# Shaping an antibody interface on an XRE-family regulator

A tryptophan in a surface loop is the landmark of this binding site, with mostly helical segments around it that mix charged and hydrophobic side chains. The target is a putative XRE-family transcriptional regulator from Paenibacillus, possibly a single domain of it, and the binder is an antibody Fv. All structures and binding effects described here are computed, not measured.

Target sequence: MLEWMLRSVMAQRGIWSGAALARLLQEKADYRLSAASISALLSDRPKQMKVETLDALCTALECTPSDLWVHTPTPSKIKEA

Starting Fv: VH: QVQLQESGAELVRPGASVKLSCKASGYTFTMYAMNWVKQRPGQGLEWIGNINPELGIINYNQKFKDKATLTVDKSSNTAYIQLSSPTSEDSAVYYCTRGDIRTTYWGQGTTLTVSA VL: DIQLTQSPALMSASPGEKVTMTCSASSSIRFMYWYQQKPRSSPKPWIYLASNLQSGVPARFSGSGSGTSYSLTISSMEAEDAATYYCQQLDSPPVTFGGGTKLELK

Folding the sequences together gives this model.
């Protein structure tokens, strides 16, 4: 199972709002997302996402893709990298 | 290796402001929030608040907003908590902690005793 | 504030017994953590994200739950498992902990 952990990574940095995330993306990654896009990232697991968005989030939060997408193995299933 | 080294035990009189420290090493100090947690003897854990050194964002538990002041010194990788007007209710162990998605790093704790 | 209620506050188990303790949240959460604390020591991270064991945690431990109901289970009690266990949420500020479950060896 892959879990979307954006809000947890943000919380470890003392950030719990979309406005703070938007500011961080602009200041650290020179990347703009609409308020609706940010709200969607905070409320639900994305079914797909642009590589550029993932890169900007990792840049802004100083984290890796595996910090945002956490793989939790389930028993008796073949794991995917 | 992530290490959080807290200052030594403190004994203070009521009303005498006190400042506890937490020196961090082994990670990028400015990018993670530093948290402070209070534990009274034989009691549970209470989150006081946190501070992000790079963003300057400070979040307080409302219970502690008028008691605690969180600061950092980025040049020494040190976080501080100052307790104003201490009373016996402030006698506790104070932990600094830094979280990650998979784990949490804790200082050894600083015992504060507020004498009568 | 999201309140976490742990049950029971105090329990005993003999070696080999199955132990289950619970943590109930006042509203739905996703980011649940468990800590083990022994006397005169800092809390140790034990389970992250409800069900993932920290490195070095024995396989007899497991975590489960979602939403408002979470549990920590020890399949077979050992003497070293006697400790106080705390749950914690990170979903919204203020960060909150449960009141703890003290597990004693019978």
């Amino acid at each position: 199972m892959l879990e979307w952990m954006l809000r947890s990574v943000m919380a470890q940095r003392g950030i719990w709002s979309g406005a703070a995330l938007a500011r961080l993306l602009q200041e650290k990654a020179d990347y703009r997302l609409s308020a609706a896009s940010i709200s969607a990232l905070l409320s639900d697991r994305p079914k797909q996402m642009k590589v550029e968005t993932l890169d900007a989030l990792c840049t802004a939060l100083e984290c890796t893709p595996s910090d945002l997408w956490v793989h939790t193995p389930t028993p008796s299933k073949i794991k995917e990298a | 290796q992530v290490q959080l080294q807290e200052s030594g035990a403190e004994l203070v009189r009521p009303g005498a402001s006190v400042k506890l420290s937490c020196k961090a090493s082994g990670y990028t100090f400015t990018m993670y929030a530093m948290n402070w947690v209070k534990q009274r003897p034989g009691q549970g854990l209470e989150w006081i608040g946190n501070i992000n050194p790079e963003l300057g964002i400070i979040n307080y538990n409302q219970k502690f907003k008028d008691k605690a002041t969180l600061t950092v010194d980025k040049s020494s990788n040190t976080a501080y908590i100052q307790l104003s007007s201490p009373t016996s209710e402030d006698s506790a162990v104070y932990y600094c902690t830094r979280g990650d998605i998979r784990t949490t790093y804790w200082g050894q704790g600083t015992t504060l005793t507020v004498s009568a | 504030d999201i309140q976490l209620t742990q049950s029971p506050a105090l329990m005993s188990a003999s070696p080999g017994e199955k132990v289950t303790m619970t943590c109930s949240a006042s509203s739905s959460i996703r980011f649940m953590y468990w800590y083990q604390q022994k006397p005169r020591s800092s809390p140790k991270p034990w389970i992250y994200l409800a069900s993932n064991l920290q490195s070095g945690v024995p396989a007899r431990f497991s975590g489960s739950g979602s939403g408002t109901s979470y549990s920590l289970t020890i399949s077979s009690m050992e003497a070293e498992d006697a400790a106080t266990y705390y749950c914690q949420q990170l979903d919204s500020p203020p960060v909150t902990f449960g009141g703890g479950t003290k597990l004693e060896l019978k």

Heavy- and light-chain residues carry the prefixes H: and L:, while target residues, such as the landmark Trp16, carry none. Numbering is sequential along each chain and follows no antibody scheme. Each variant is built on and compared with the template, the best design so far.

## The Trp16 loop and its flanks

For H:Asn50→Glu/H:Ile57→Val, both in CDR-H2, predicted binding is weakened relative to the starting template. H:Asn50 only grazes the loop, whereas the glutamate hydrogen-bonds to Trp16, and the shorter valine gives up faint contact with Gly14 and Ile15. Meanwhile H:Asn59 stops packing on Trp16, and L:Leu90 trades its backbone hydrogen bond to that residue for packing. The new bond may therefore disturb more than it adds.

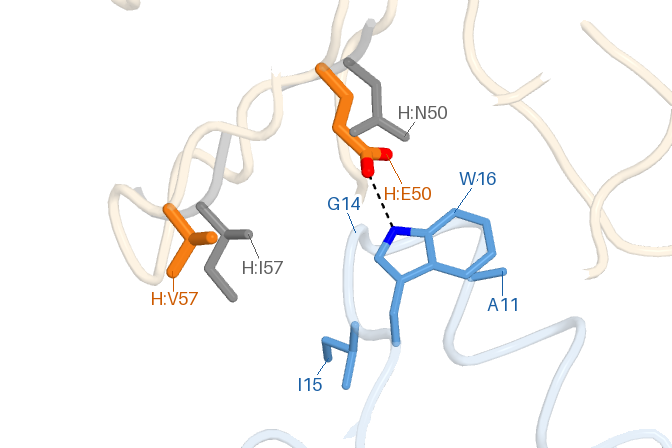
H:Asn50→Glu/H:Ile57→Val beside Gly14, Ile15 and Trp16, with old side chains in gray, new ones in orange and target residues in blue. Throughout, dashed lines are the polar contacts of just the one model drawn; the text follows the consensus of the predictions, so the two can differ.

What H:Tyr32→Phe/L:Phe31→Trp produces in the model is essentially unaltered binding. The CDR-H1 ring still lies against Arg13, and the CDR-L1 ring still covers Met5, Arg7 and Ser8. Nearby, L:Arg30 exchanges its bond to the Trp4 backbone for a salt bridge with Glu3. Both positions seem to accept another aromatic, and the template stays.

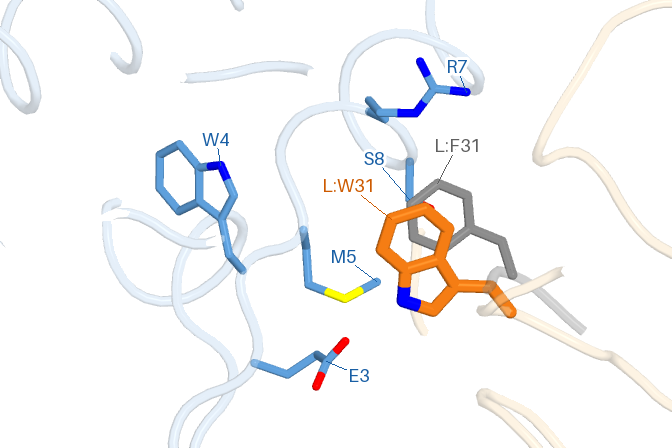
L:Phe31→Trp with Met5, Arg7 and Ser8.

## The Lys28 helix and the Arg13 and Arg7 patches

The predicted affinity of the H:Glu54→Tyr variant, set against the template, comes out ahead. This CDR-H2 glutamate forms a salt bridge with Lys28 but also sits close to the like charge of Glu62. Tyrosine packs on Leu24 and Lys28 and hydrogen-bonds to Glu27. A neutral ring with a polar tip probably suits this mixed surface while removing the repulsion. This variant becomes the template.

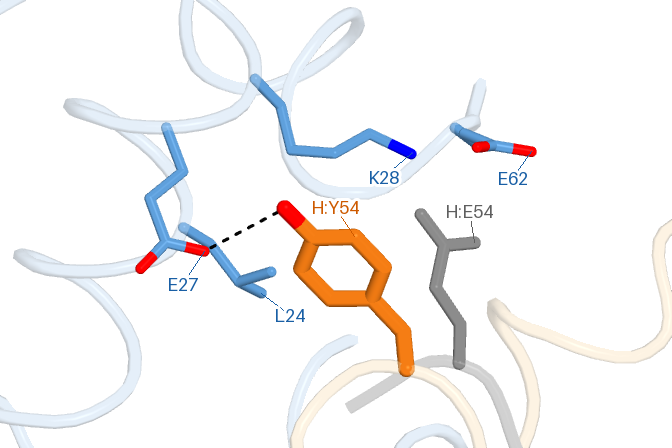
H:Glu54→Tyr among Leu24, Glu27, Lys28 and Glu62.

With H:Tyr32→Trp/L:Arg30→Glu, predicted binding is about unchanged. In the current template H:Tyr32 both packs on and hydrogen-bonds to Arg13; tryptophan loses the bond but extends the packing to Gln12. In CDR-L1, glutamate replaces a like-charge approach to Arg7 with a salt bridge, but forfeits the bond to the Trp4 backbone. Gains and losses may cancel, and neither swap is kept.

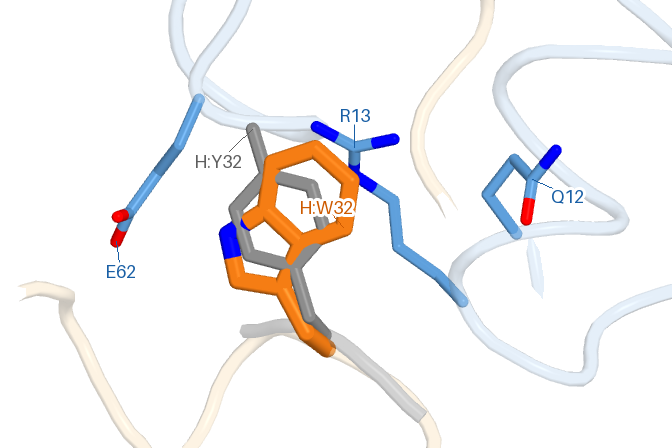
H:Tyr32→Trp near Gln12 and Arg13.

H:Gly99→Met/L:Arg30→Lys yields weaker modelled binding. In CDR-H3, methionine merely brushes Gln12, as glycine does, although H:Ile101 gains a backbone hydrogen bond there. The lysine loses arginine's hold on Trp4 and finds no steady partner. This pair alone cannot show which swap is responsible.

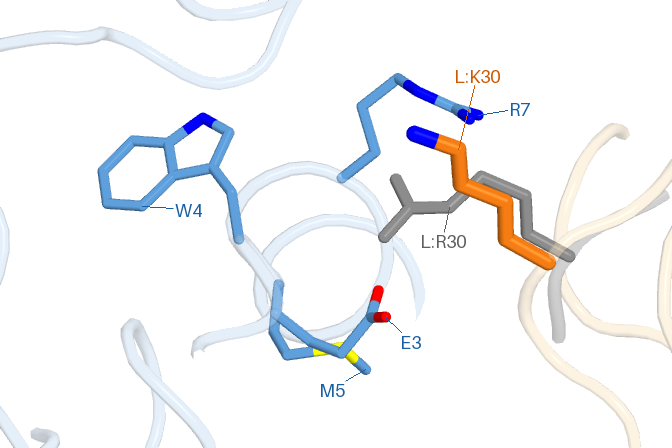
L:Arg30→Lys beside Trp4 and Arg7.

The computed affinity of H:Tyr54→Asp/L:Arg30→Leu falls behind the template. Aspartate restores a salt bridge with Lys28 at the expense of the ring's packing and its bond to Glu27, while leucine drops the Trp4 bond and scarcely reaches Arg7. Although two swaps are involved, the result agrees with the earlier preference for tyrosine over an acid at H:54.

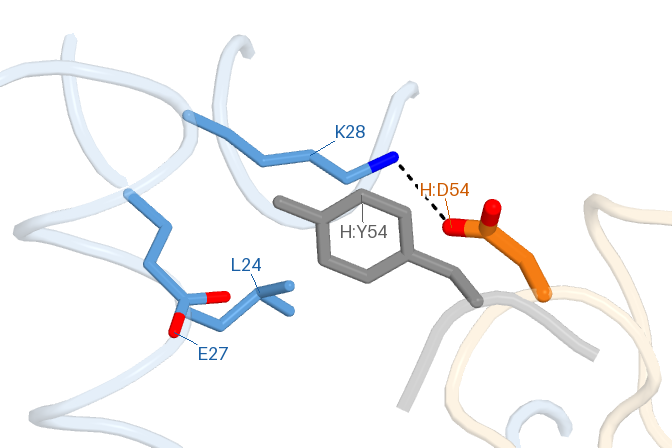
H:Tyr54→Asp facing Leu24, Glu27 and Lys28.

For H:Tyr32→Asp/L:Pro93→Val, the prediction is weakened binding. Aspartate pairs with Arg13 but no longer packs against it, and valine in CDR-L3 rests on Trp16 just as proline does. H:Tyr54 also loses Leu24 and Glu27. A charge pair may be a poor substitute for a ring at H:32, though removing the proline could also loosen CDR-L3.

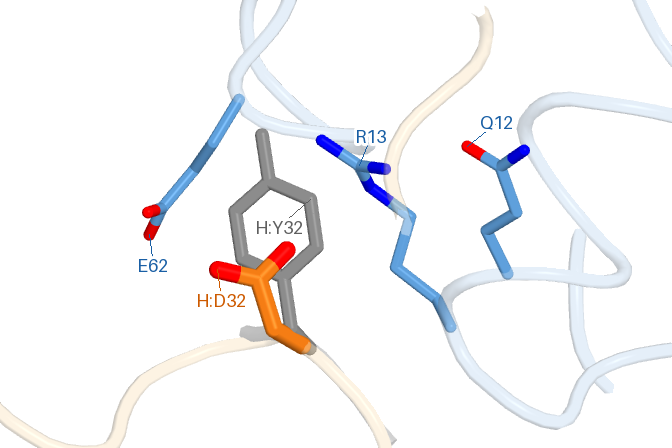
H:Tyr32→Asp with Gln12 and Arg13.

## Asp67 and the N-terminal edge

What H:Arg102→Ile/L:Leu49→Arg produces is weaker predicted binding. In the template, H:Arg102 of CDR-H3 forms a salt bridge with Asp67 and a hydrogen bond to the Ser66 backbone, neither of which an isoleucine side chain can supply. The new CDR-L2 arginine still packs on Met5, but L:Phe31 loses Arg7. The missing polar anchor is a plausible cause, although it is not isolated.

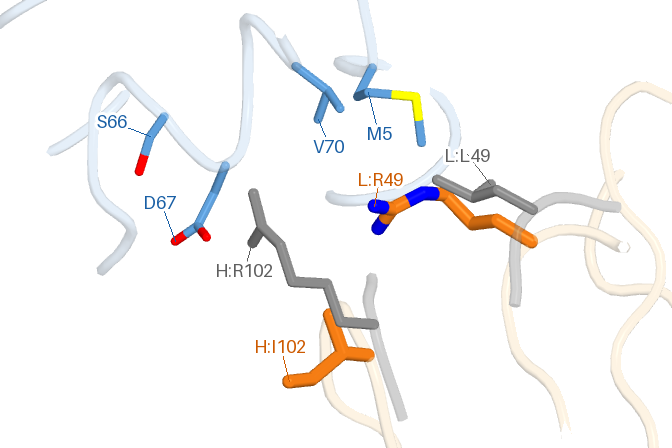
L:Leu49→Arg/H:Arg102→Ile with Met5, Ser66 and Asp67.

The modelled affinity of L:Arg30→Lys on its own comes out about even, so the template stands. Lysine loses the Trp4 bond and only skims Arg7, suggesting that the bond is dispensable. By inference, the earlier decline with this swap owes more to H:Gly99→Met, perhaps because that position needs glycine's small size or flexibility.

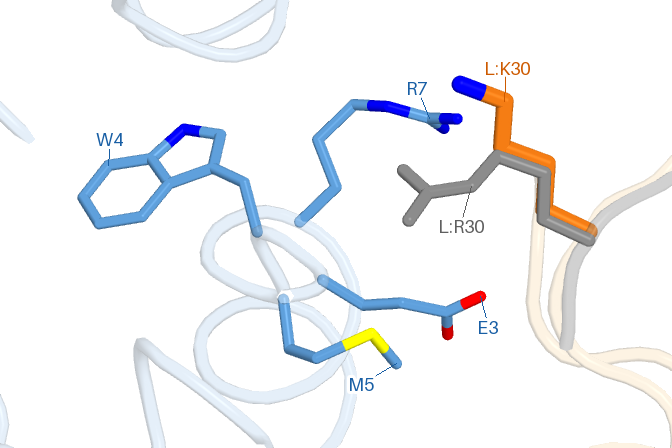
L:Arg30→Lys alone, near Trp4 and Arg7.

With H:Ile57→Gly/H:Arg102→His, binding is predicted to weaken. Glycine abandons light contacts with Gly14, Ile15 and Ala20. Histidine, shorter than arginine and mostly uncharged, holds neither Ser66 nor Asp67. Both replacements of H:Arg102 thus accompany a decline, though each comes with a second swap.

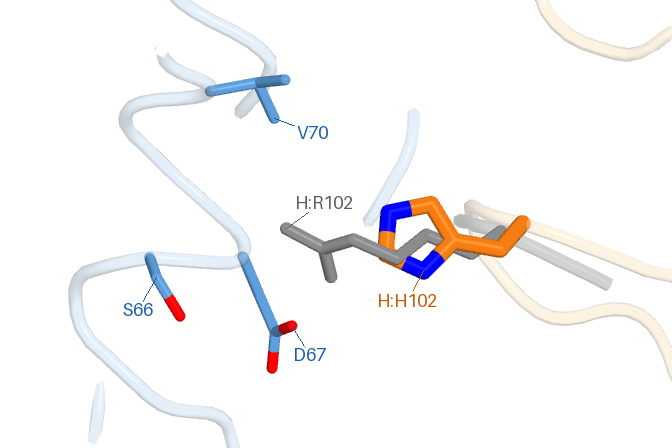
H:Arg102→His beside Ser66 and Asp67.

## Close packing along the heavy-chain loops

H:Ala33→Glu produces far weaker predicted binding. This CDR-H1 alanine packs on Arg13 and forms a backbone-to-backbone hydrogen bond with Gln12. The variant cannot be placed on the target with confidence, so its contacts are unknown. Such a close main-chain approach probably leaves no room for a longer, charged side chain, even with an arginine nearby.

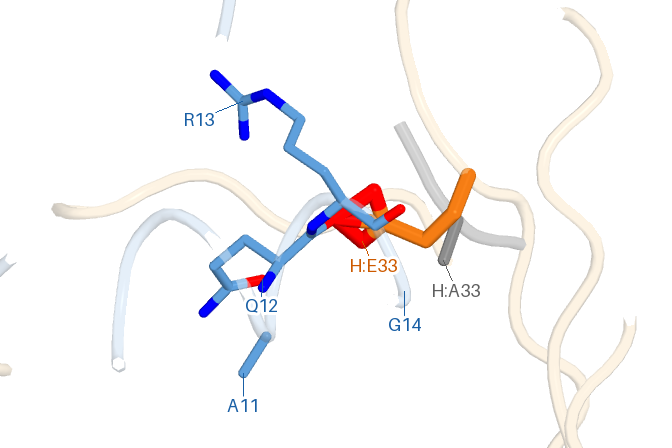
H:Ala33→Glu at Gln12 and Arg13.

The predicted affinity of H:Thr28→Lys/H:Leu55→Asp comes out far behind. In CDR-H1, lysine turns a marginal contact with Glu62 into a salt bridge. In CDR-H2, however, aspartate loses leucine's packing on Arg23 and Leu24, and neighboring H:Tyr54 loses its bond to Glu27. Replacing a hydrophobic contact with a charge likely costs more than the new bridge and scattered gains elsewhere repay.

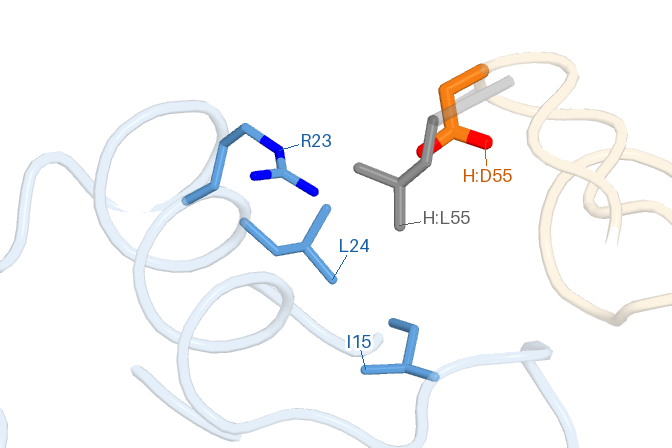
H:Leu55→Asp near Ile15, Arg23 and Leu24.

For H:Tyr54→Phe/H:Ile101→Tyr, modelled binding is greatly weakened. Phenylalanine keeps Lys28 but loses Leu24 and, lacking a hydroxyl, the bond to Glu27. In CDR-H3, tyrosine packs on Val70 in place of isoleucine's partners, Met5 and Asp67. The salt bridge from H:Arg102 to Asp67 and the hydrogen bond from L:Tyr33 to Ser8 also vanish. The bulky ring may displace its neighbors, but either swap could contribute.

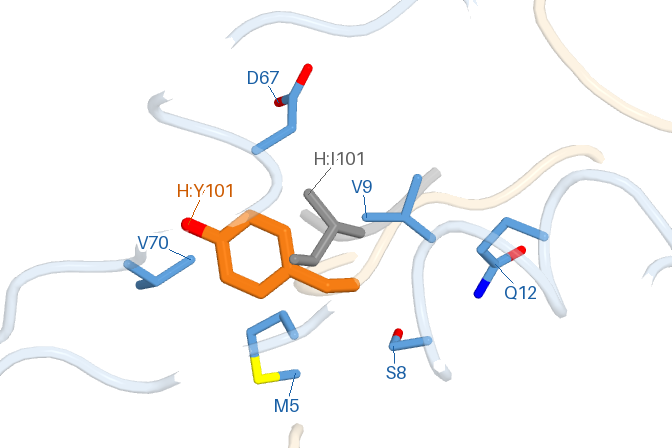
H:Ile101→Tyr among Met5, Ser8, Asp67 and Val70.

## The CDR3 loops over the first helix

What L:Leu90→Arg/L:Ser92→Thr produces in CDR-L3 is tighter predicted binding. Arginine retains leucine's packing on Gln12 but loses Ala11 and the backbone bond to Trp16, while threonine, like serine, only grazes Trp16. Elsewhere, the like-charge approach of L:Arg30 to Arg7 disappears, but so do a bond from H:Asp100 to Gln12 and the packing of L:Phe31 on Arg7. The contacts do not explain the gain. Both swaps enter the template.

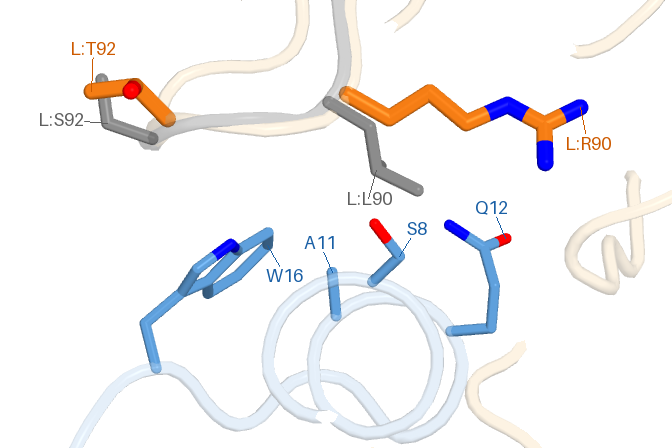
L:Leu90→Arg/L:Ser92→Thr with Ala11, Gln12 and Trp16.

The computed affinity of H:Ile101→Val comes out behind the new template. Isoleucine now spans Met5, Ser8, Val9 and Asp67; valine, one carbon shorter, keeps the first three and loses Asp67. Taken with the tyrosine variant, this suggests a space closely matched to isoleucine's size and shape.

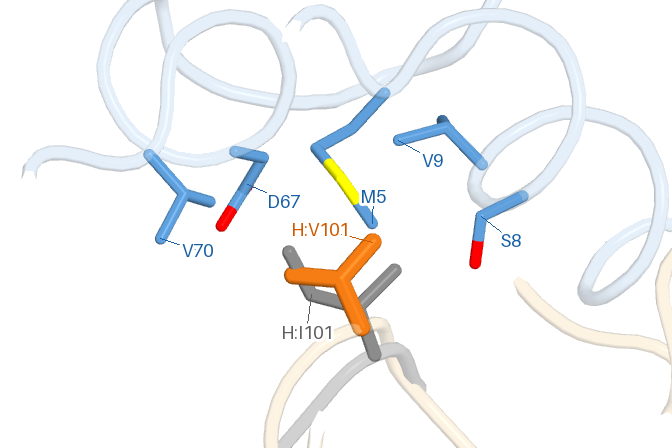
H:Ile101→Val with Met5, Ser8, Val9 and Asp67.

With H:Met31→His/L:Asp91→Glu, predicted binding is improved. The CDR-H1 histidine packs on Glu62, as methionine does. In the template, L:Asp91 of CDR-L3 offers only a backbone hydrogen bond to Trp16, having lost the salt bridge with Arg7 that it makes in the starting design. Glutamate keeps that bond, packs on and pairs with Arg7, and hydrogen-bonds to both the side chain and backbone of Ser8. Framework residue H:Trp47 also comes to rest on Trp16. The acid's longer reach is an attractive explanation, though the histidine may contribute, and both swaps are kept.

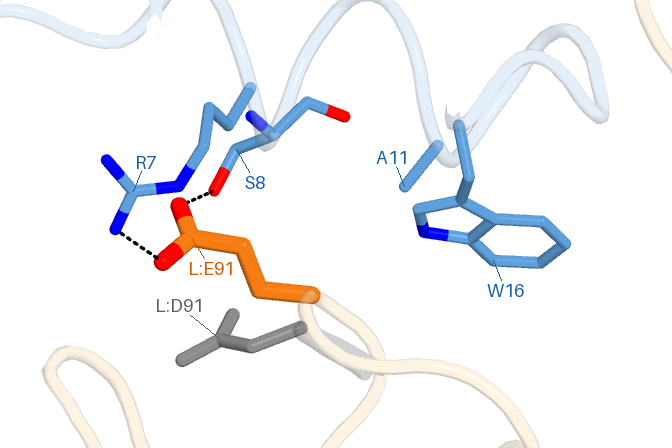
L:Asp91→Glu beside Arg7, Ser8 and Trp16.

## What the target asks of a binder

The best design overall carries H:Met31→His/H:Glu54→Tyr/L:Leu90→Arg/L:Asp91→Glu/L:Ser92→Thr. It is predicted to bind far better than the starting Fv, and its interface is modelled with confidence.

Final Fv: VH: QVQLQESGAELVRPGASVKLSCKASGYTFTHYAMNWVKQRPGQGLEWIGNINPYLGIINYNQKFKDKATLTVDKSSNTAYIQLSSPTSEDSAVYYCTRGDIRTTYWGQGTTLTVSA VL: DIQLTQSPALMSASPGEKVTMTCSASSSIRFMYWYQQKPRSSPKPWIYLASNLQSGVPARFSGSGSGTSYSLTISSMEAEDAATYYCQQRETPPVTFGGGTKLELK

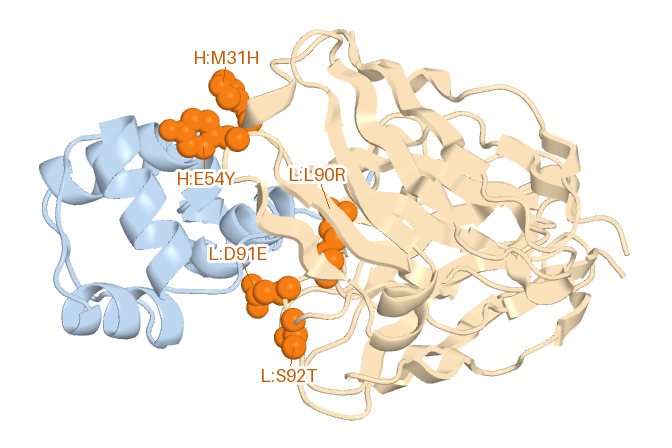
The final complex, with the target in pale blue, the binder in pale orange and side chains that differ from the start as orange spheres.

The predictions from single swaps favor tyrosine at H:54 against Leu24, Glu27 and Lys28, a small residue such as alanine at H:33 beside Gln12 and Arg13, and isoleucine at H:101 between the first helix and Asp67. Paired swaps point, less firmly, to a hydrophobic side chain at H:55, an aromatic at H:32, glycine at H:99, arginine at H:102 for Asp67, and glutamate at L:91 for Arg7 and Ser8. They also favor L:Arg90 with L:Thr92, for reasons that remain unclear. Trp16 is covered by H:Trp47, H:Asn59, L:Pro93 and L:Val95, while L:30 and L:31 appear more permissive.

The predictions disfavor crowding the close approach to Gln12, changing the size of H:Ile101, and giving up packing for an acid at H:32, H:33, H:54 or H:55. Although this site offers many charges, salt bridges appear most useful where they leave the surrounding packing intact.